Nanobody variants against a Shimia sugar isomerase

The target is TDP-4-oxo-6-deoxy-alpha-D-glucose-3,4-oxoisomerase from an unclassified Shimia.

Target sequence: MHIFQGAVADLPEGVRFLEYDKIADARGSLIPFDMDKLPFLPQRLFLVEGAQGGSRRGQHAHRTAQQLFCCVSGRVGIQVRNGAQSTRFDLVPDGVVALIEAGTWSAQTYRSKKDRLLVLSSERYSKDSYLD

Starting nanobody, numbered sequentially along the chain: QVQLVESGGGSVQAGGSLRLSCAASGSTGRIPLMGWYRQAPGKQRELVAAIIGGKTTIYADFVKGRFTISRDNAKNTVYLQMNSLKPEDTAVYYCKAIVVLSRDTTETQDYWGQGTQVTVSS

Modelled complex:
């Protein structure tokens, strides 16, 4: 597992990338997310599956929660904004994950039901999805 | 320990195309990130595009759709295909790499190329 703290310096503040090892052999592949290698202690996780024909989710910032975005299938488009700066990136199931810090606006774009995102959150469910 | 060798810059008229490349040499171990930044006279250096893990791509909003980043992991070489170039794309373009210094995985080092000039005339 490699955590590079040298996130791209000109990304909007509040986005960092981590790279977890993908271990492949004749049986397939494994990406281990050991708890002591996560950037926070998860209190909640959930899986999002896209809609056939596309869908967009998020479009808000969380007041206090950090989230880790891990693409587990397909290709999930992520947009982040902080102030006037905006950046877009795609996540794929290659062990690269994005940490979205508290206060950072983000949105997810799914192109089909093949696109799946695993999200780990630093906080239990709250009203963050209603008041952003 | 790592040298970044840039090529492909030059002069082109608006609407034209250029392909930048940057090869990392002298390195050992992993290079989880390679990318391109640019700096125009009187402006701060800014992200153009980066690629992480060989497939995760990042674009600044102002260049997405016109530029495409790609990487050959076997050659540790990153490319930037620049299409539909505009005079405001005129800048020195710098290659960046983030290299894992050892197998312990917690330490990285940033490396920068010397820059290659891209000039787009109207």
């Amino acid at each position: 597992m490699h955590i590079f703290q040298g996130a791209v310096a000109d990304l909007p503040e509040g986005v960092r990338f981590l790279e977890y090892d993908k271990i492949a052999d004749a049986r397939g592949s494994l990406i281990p997310f050991d708890m002591d290698k996560l950037p926070f202690l998860p209190q909640r996780l959930f899986l999002v599956e896209g809609a056939q024909g596309g869908s967009r989710r998020g479009q808000h910032a969380h007041r206090t929660a950090q989230q880790l975005f891990c693409c587990v299938s397909g290709r999930v488009g992520i947009q982040v904004r902080n102030g006037a700066q905006s950046t877009r990136f795609d996540l794929v199931p290659d062990g690269v994950v994005a940490l979205i810090e508290a206060g950072t606006w983000s949105a997810q774009t799914y192109r089909s039901k093949k696109d799946r995102l695993l999200v780990l959150s630093s906080e239990r469910y709250s009203k963050d999805s209603y008041l952003d | 320990q790592v040298q970044l060798v840039e090529s492909g810059g030059g002069s082109v008229q608006a609407g034209g195309s250029l392909r930048l490349s940057c090869a990392a040499s002298g390195s050992t171990g992993r290079i989880p990130l390679m990318g391109w930044y640019r700096q125009a006279p009187g402006k701060q250096r800014e992200l153009v595009a980066a690629i992480i893990g060989g497939k995760t791509t990042i674009y600044a909003d102002f260049v997405k759709g016109r530029f495409t980043i790609s990487r050959d992991n076997a050659k540790n070489t990153v490319y930037l295909q620049m299409n539909s170039l505009k005079p405001e794309d005129t800048a020195v373009y710098y290659c960046k790499a983030i290299v894992v210094l050892s197998r312990d995985t917690t330490e990285t080092q940033d490396y920068w190329g010397q820059g290659t000039q891209v000039t787009v005339s109207s």

All structures and binding outcomes here are computed predictions; none has been measured.

1. The first variant is P32H + I52F + I58F. In the starting nanobody, Pro32 of CDR1 grazes target Glu19, while in CDR2 Ile52 rests against target Phe17 and Val96, and Ile58 against Leu11, Phe17 and Phe89. The variant ranks far worse, so the start remains the working design. No reliable pose emerges. Two new rings may overcrowd this hydrophobic patch, but no single substitution can be blamed.

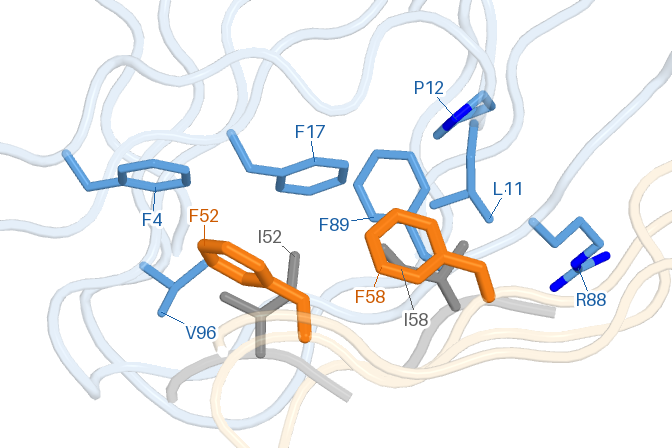
I58F and I52F (old side chains gray, new orange), with target residues in blue, including Leu11, Phe17, Phe89 and Val96. These views use one predicted model apiece and draw its polar contacts as dashes; a bond that most other predictions lack is treated as absent in the text.

2. I58A trims the isoleucine lying against target Leu11, Phe17 and Phe89. The predicted effect is positive, and this becomes the working design. Ala58 retains only the Phe89 contact, and binder Ile52 leaves target Val96. Lost contacts hardly explain a gain; perhaps a smaller side chain lets CDR2 settle with less strain.

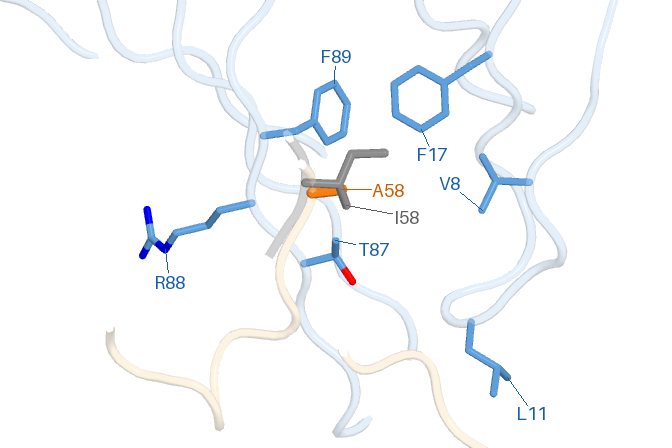
I58A beside target Leu11, Phe17 and Phe89.

3. T56Y replaces a CDR2 threonine that leans on target Val96. The variant is inferior by the score and is dropped. Tyr56 reaches target Val92, Asp94 and Val96 and hydrogen-bonds to Asp94, while binder Ile52 gains target Leu11 and binder Lys55 pairs with Asp94. These additions do not account for the result, though accommodating the ring may carry a cost.

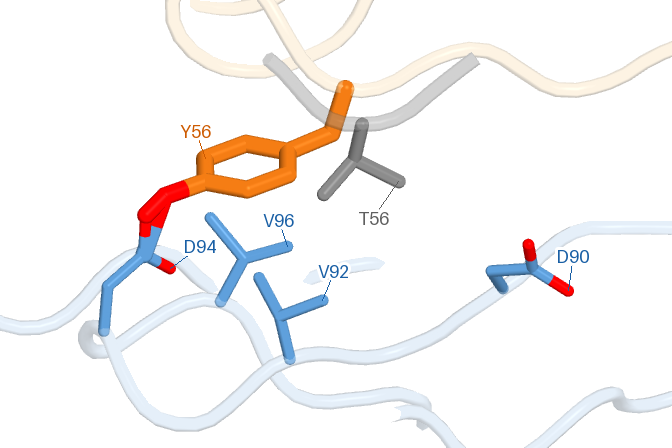
T56Y with target Val92, Asp94 and Val96.

4. A58T adds a hydroxyl and a methyl to the alanine touching target Phe89. The calculation strongly disfavors it, and Ala58 stays. The complex cannot be modelled with confidence. Since the larger isoleucine allowed a pose, size alone is an unlikely cause; burying a hydroxyl among hydrophobic side chains is more plausible.

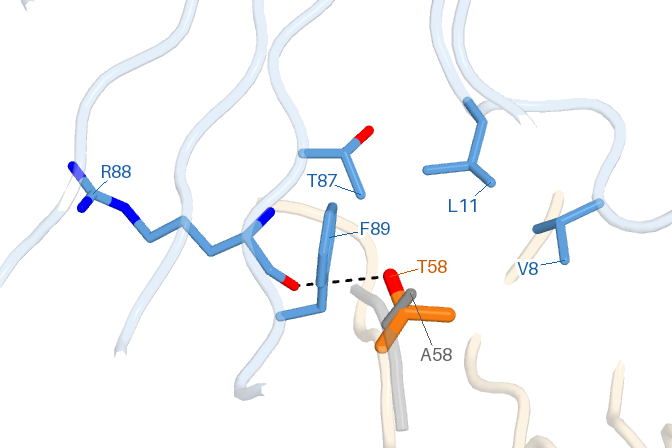
A58T near target Leu11, Thr87 and Phe89.

5. P32F exchanges the CDR1 proline, which in the working design sits against target Phe4. This variant ranks better and is carried forward. Phe32 spreads across target Ala7, Ala9, Phe17, Leu18 and Glu19, although binder Thr56 slips off target Val96. The ring probably covers nonpolar surface that proline cannot reach.

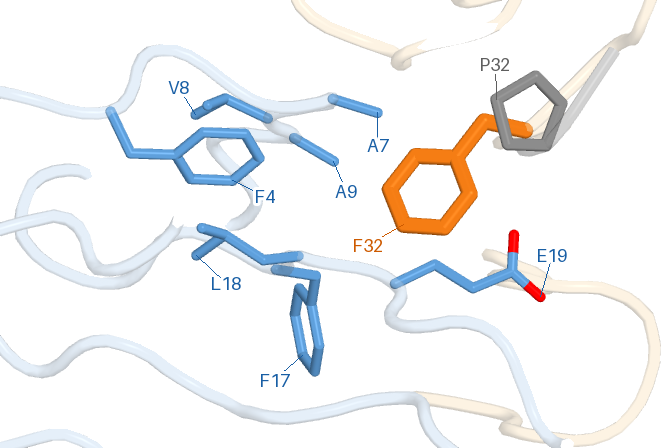
P32F among target Phe4, Ala7, Ala9, Phe17 and Glu19.

6. L33F + I52Y + T57N alters two loops. Leu33 of CDR1 contacts target Ala9 and Leu11, Ile52 contacts target Leu11 and Phe17, and Thr57 skims the target strand from Arg88 to Asp90. The predicted effect is strongly negative, and none is kept. Phe33 only brushes Ala9, Tyr52 meets Phe17 and Val96, and Asn57 makes a main-chain hydrogen bond with Asp90. Losing the packing around target Leu11 may be responsible, but the substitutions are not separated.

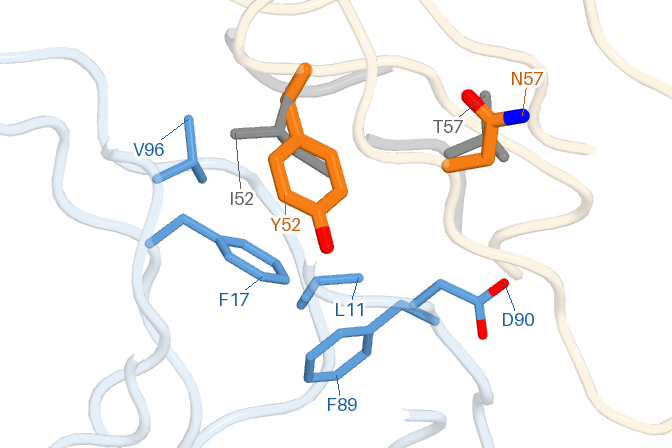
I52Y and T57N with target Leu11, Phe17, Asp90 and Val96.

7. A50L + I52F + G53Y enlarges three CDR2 residues. Ala50 lightly touches target Leu11, Ile52 lies against target Leu11 and Phe17, and Gly53 just reaches target Glu19 and Val96. The combination is far inferior by the score and is set aside. With no dependable pose, crowding is only a guess. Every variant with an aromatic residue at binder position 52 fares badly, though always alongside other substitutions.

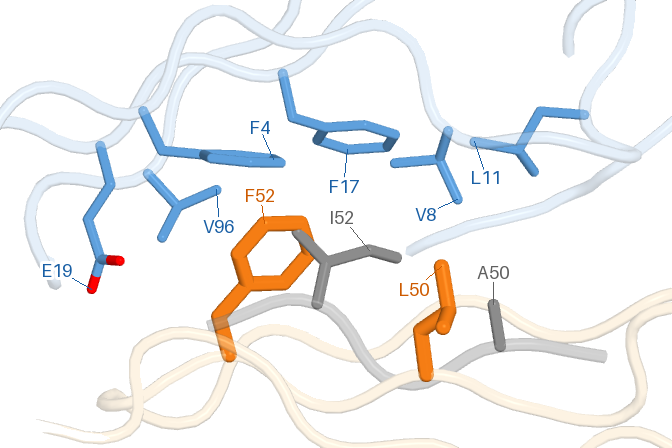
I52F and A50L near target Leu11, Phe17 and Val96.

8. T56V swaps a hydroxyl for a methyl on a threonine now only grazing target Phe17, Phe89, Asp90, Asp94 and Val96. It ranks about the same, and the working design keeps Thr56. Val56 nestles against Phe89 and Val96, and binder Lys55 contacts target Asp94 and hydrogen-bonds to its backbone. A side chain of threonine's size seems acceptable with or without the hydroxyl.

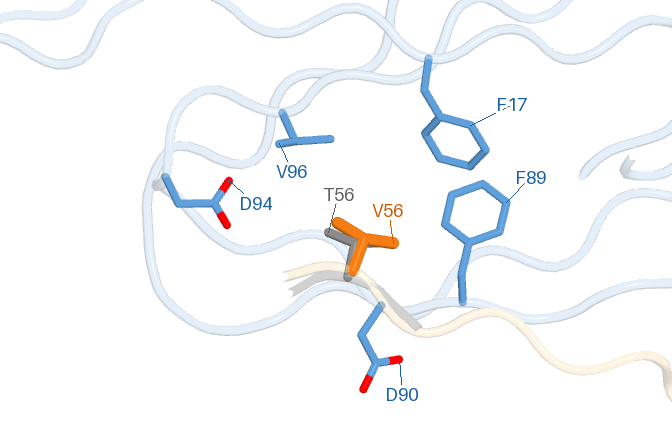
T56V beside target Phe89, Asp94 and Val96.

9. A58D puts a carboxylate where alanine lightly contacts target Leu11, Thr87, Arg88 and Phe89. The variant ranks far worse and is discarded. It gives no trustworthy pose. As with threonine, the likely cost is stripping water from a polar group, which nearby target Arg88 apparently cannot offset.

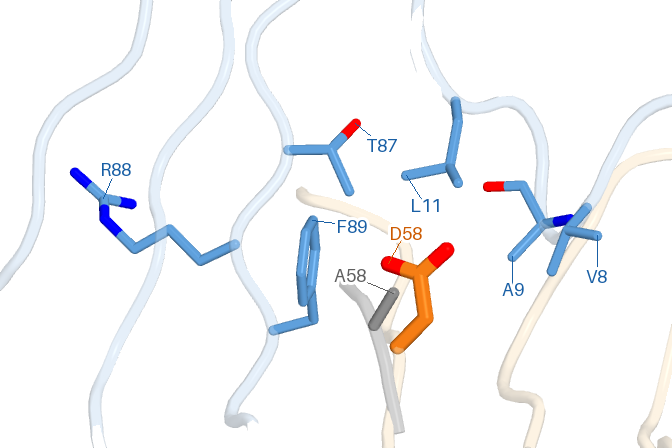
A58D with target Leu11, Thr87, Arg88 and Phe89.

10. G53S + G54E + T106G spans CDR2 and CDR3. Gly53 brushes target Glu19 and Val96, Gly54 has no consistent partner, and Thr106 rests on target Phe4 and Gln5. The calculation favors the variant, and all three substitutions enter the working design. Ser53 hydrogen-bonds to Glu19, Glu54 stays unengaged, and Gly106 keeps only glancing contacts. Binder Lys55 gains packing and a salt bridge with target Asp94, and framework Leu47 a backbone hydrogen bond to target Gln85. The polar links may explain the gain, but credit belongs to the set.

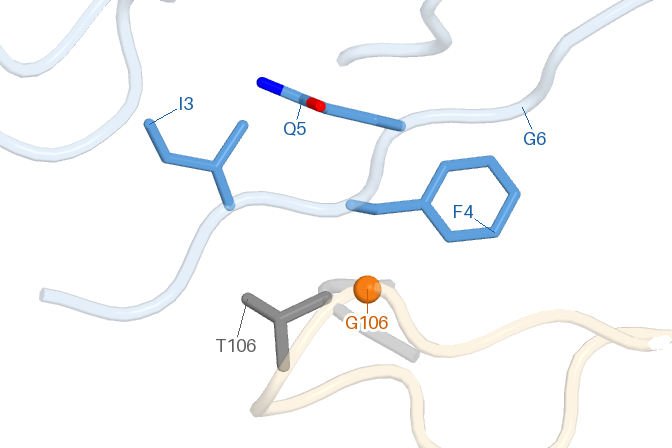
T106G beside target Phe4 and Gln5.

11. Next comes K55R + T56V + I98T. Lys55 forms a salt bridge with target Asp94, Thr56 skims target Asp90, Asp94 and Val96, and Ile98 of CDR3 leans on target Val8. The predicted effect is neutral, leaving the working design unchanged. Arg55 bridges both Glu19 and Asp94, Val56 meets target Phe89 and Val96, and Thr98 largely lets go of Val8. Gains and losses may cancel, or each may be small.

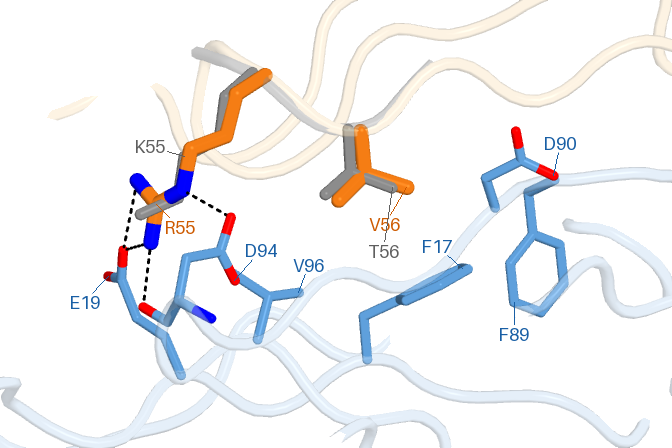
K55R and T56V with target Glu19, Phe89, Asp94 and Val96.

12. L33D introduces a charge at the CDR1 leucine, now lying against target Val8. This variant is heavily disfavored by the calculation, so Leu33 stays. Asp33 scarcely reaches target Ala7 and Val8, and binder Leu47 loses target Gln85 and Thr87, although binder Arg103 picks up target His2. A carboxylate probably suits this nonpolar loop poorly and may shift the whole nanobody.

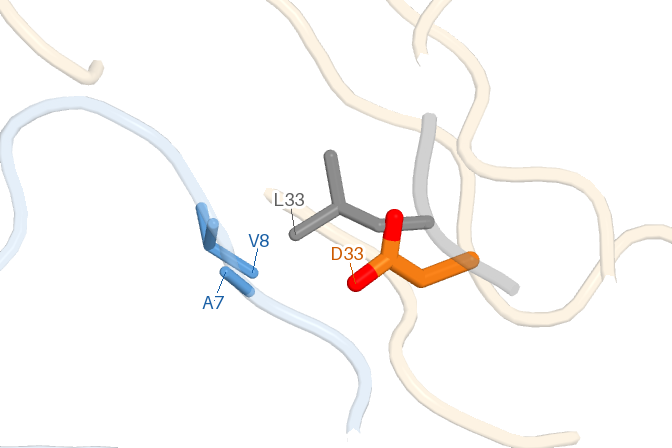
L33D near target Ala7 and Val8.

13. R30K + I98K + D110A makes the binder more positively charged. Arg30 of CDR1 pairs with target Glu19, Ile98 contacts target Val8, and Asp110 of CDR3 has no lasting contact. The variant is about equal by the score and is not adopted. Lys30 preserves the salt bridge and adds target Phe4, Lys98 merely grazes target Ala7 and Val8, and Ala110 remains free. The packing of binder Ile98 again looks dispensable.

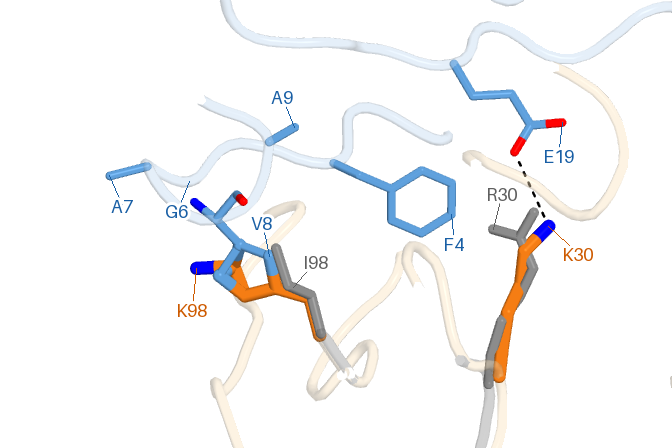
I98K and R30K with target Phe4, Val8 and Glu19.

14. K55R alone replaces the lysine that lies against target Asp94 and pairs with its charge. The calculation has no clear preference, and Lys55 is retained. Arg55 keeps the salt bridge without the packing, while binder Leu47 and Ile98 lose their contacts with target Gln85 and Val8, respectively. Either cation seems to serve.

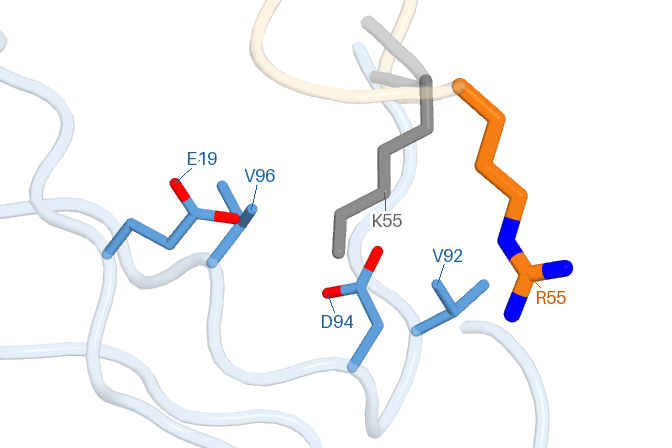
K55R near target Glu19 and Asp94.

15. T56Q lengthens the residue that skims target Asp90, Asp94 and Val96. The predicted effect is negative, and Thr56 stays. Gln56 reaches target Val92, and binder Lys55 loses its salt bridge to Asp94. That loss cannot also explain tyrosine, which gains the bridge and still ranks worse, so excess length is the likelier shared cause.

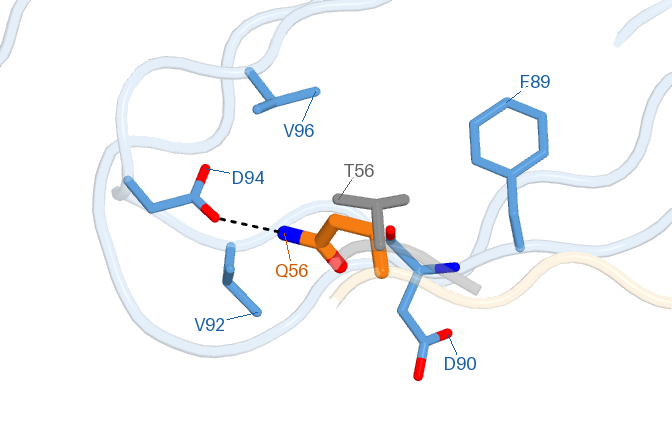
T56Q beside target Val92, Asp94 and Val96.

The best design overall carries P32F + G53S + G54E + I58A + T106G. It ranks far better than the start, and its interface is predicted with confidence.

Final sequence: QVQLVESGGGSVQAGGSLRLSCAASGSTGRIFLMGWYRQAPGKQRELVAAIISEKTTAYADFVKGRFTISRDNAKNTVYLQMNSLKPEDTAVYYCKAIVVLSRDTGETQDYWGQGTQVTVSS

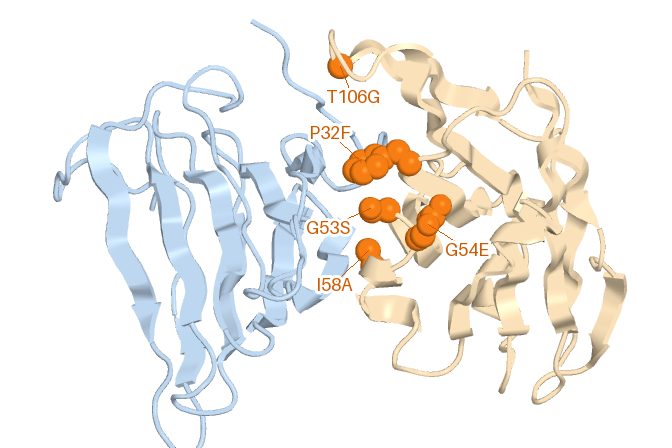
The final complex, with the target pale blue, the binder pale orange and side chains that differ from the start as orange spheres.

The predictions favor a closely fitted nonpolar center: binder Ala58 on target Phe89, Ile52 on Phe17, Leu33 on Val8, and Phe32 across Phe4, Gly6 and Phe17. Polar links surround it, from binder Arg30 and Ser53 to target Glu19 and from binder Lys55 to target Asp94; either lysine or arginine appears acceptable at 30 and 55. Binder Tyr59 and Asp61 pair main chains with target Arg88 and Ser86, and binder Leu47 covers target Leu11 and Thr87, though no variant tests these positions.

In the binder, the calculations prefer alanine at 58, phenylalanine at 32, leucine at 33 and a compact residue at 56. They disfavor polar side chains at 58, aspartate at 33, long side chains at 56 and, less certainly, aromatic rings at 52.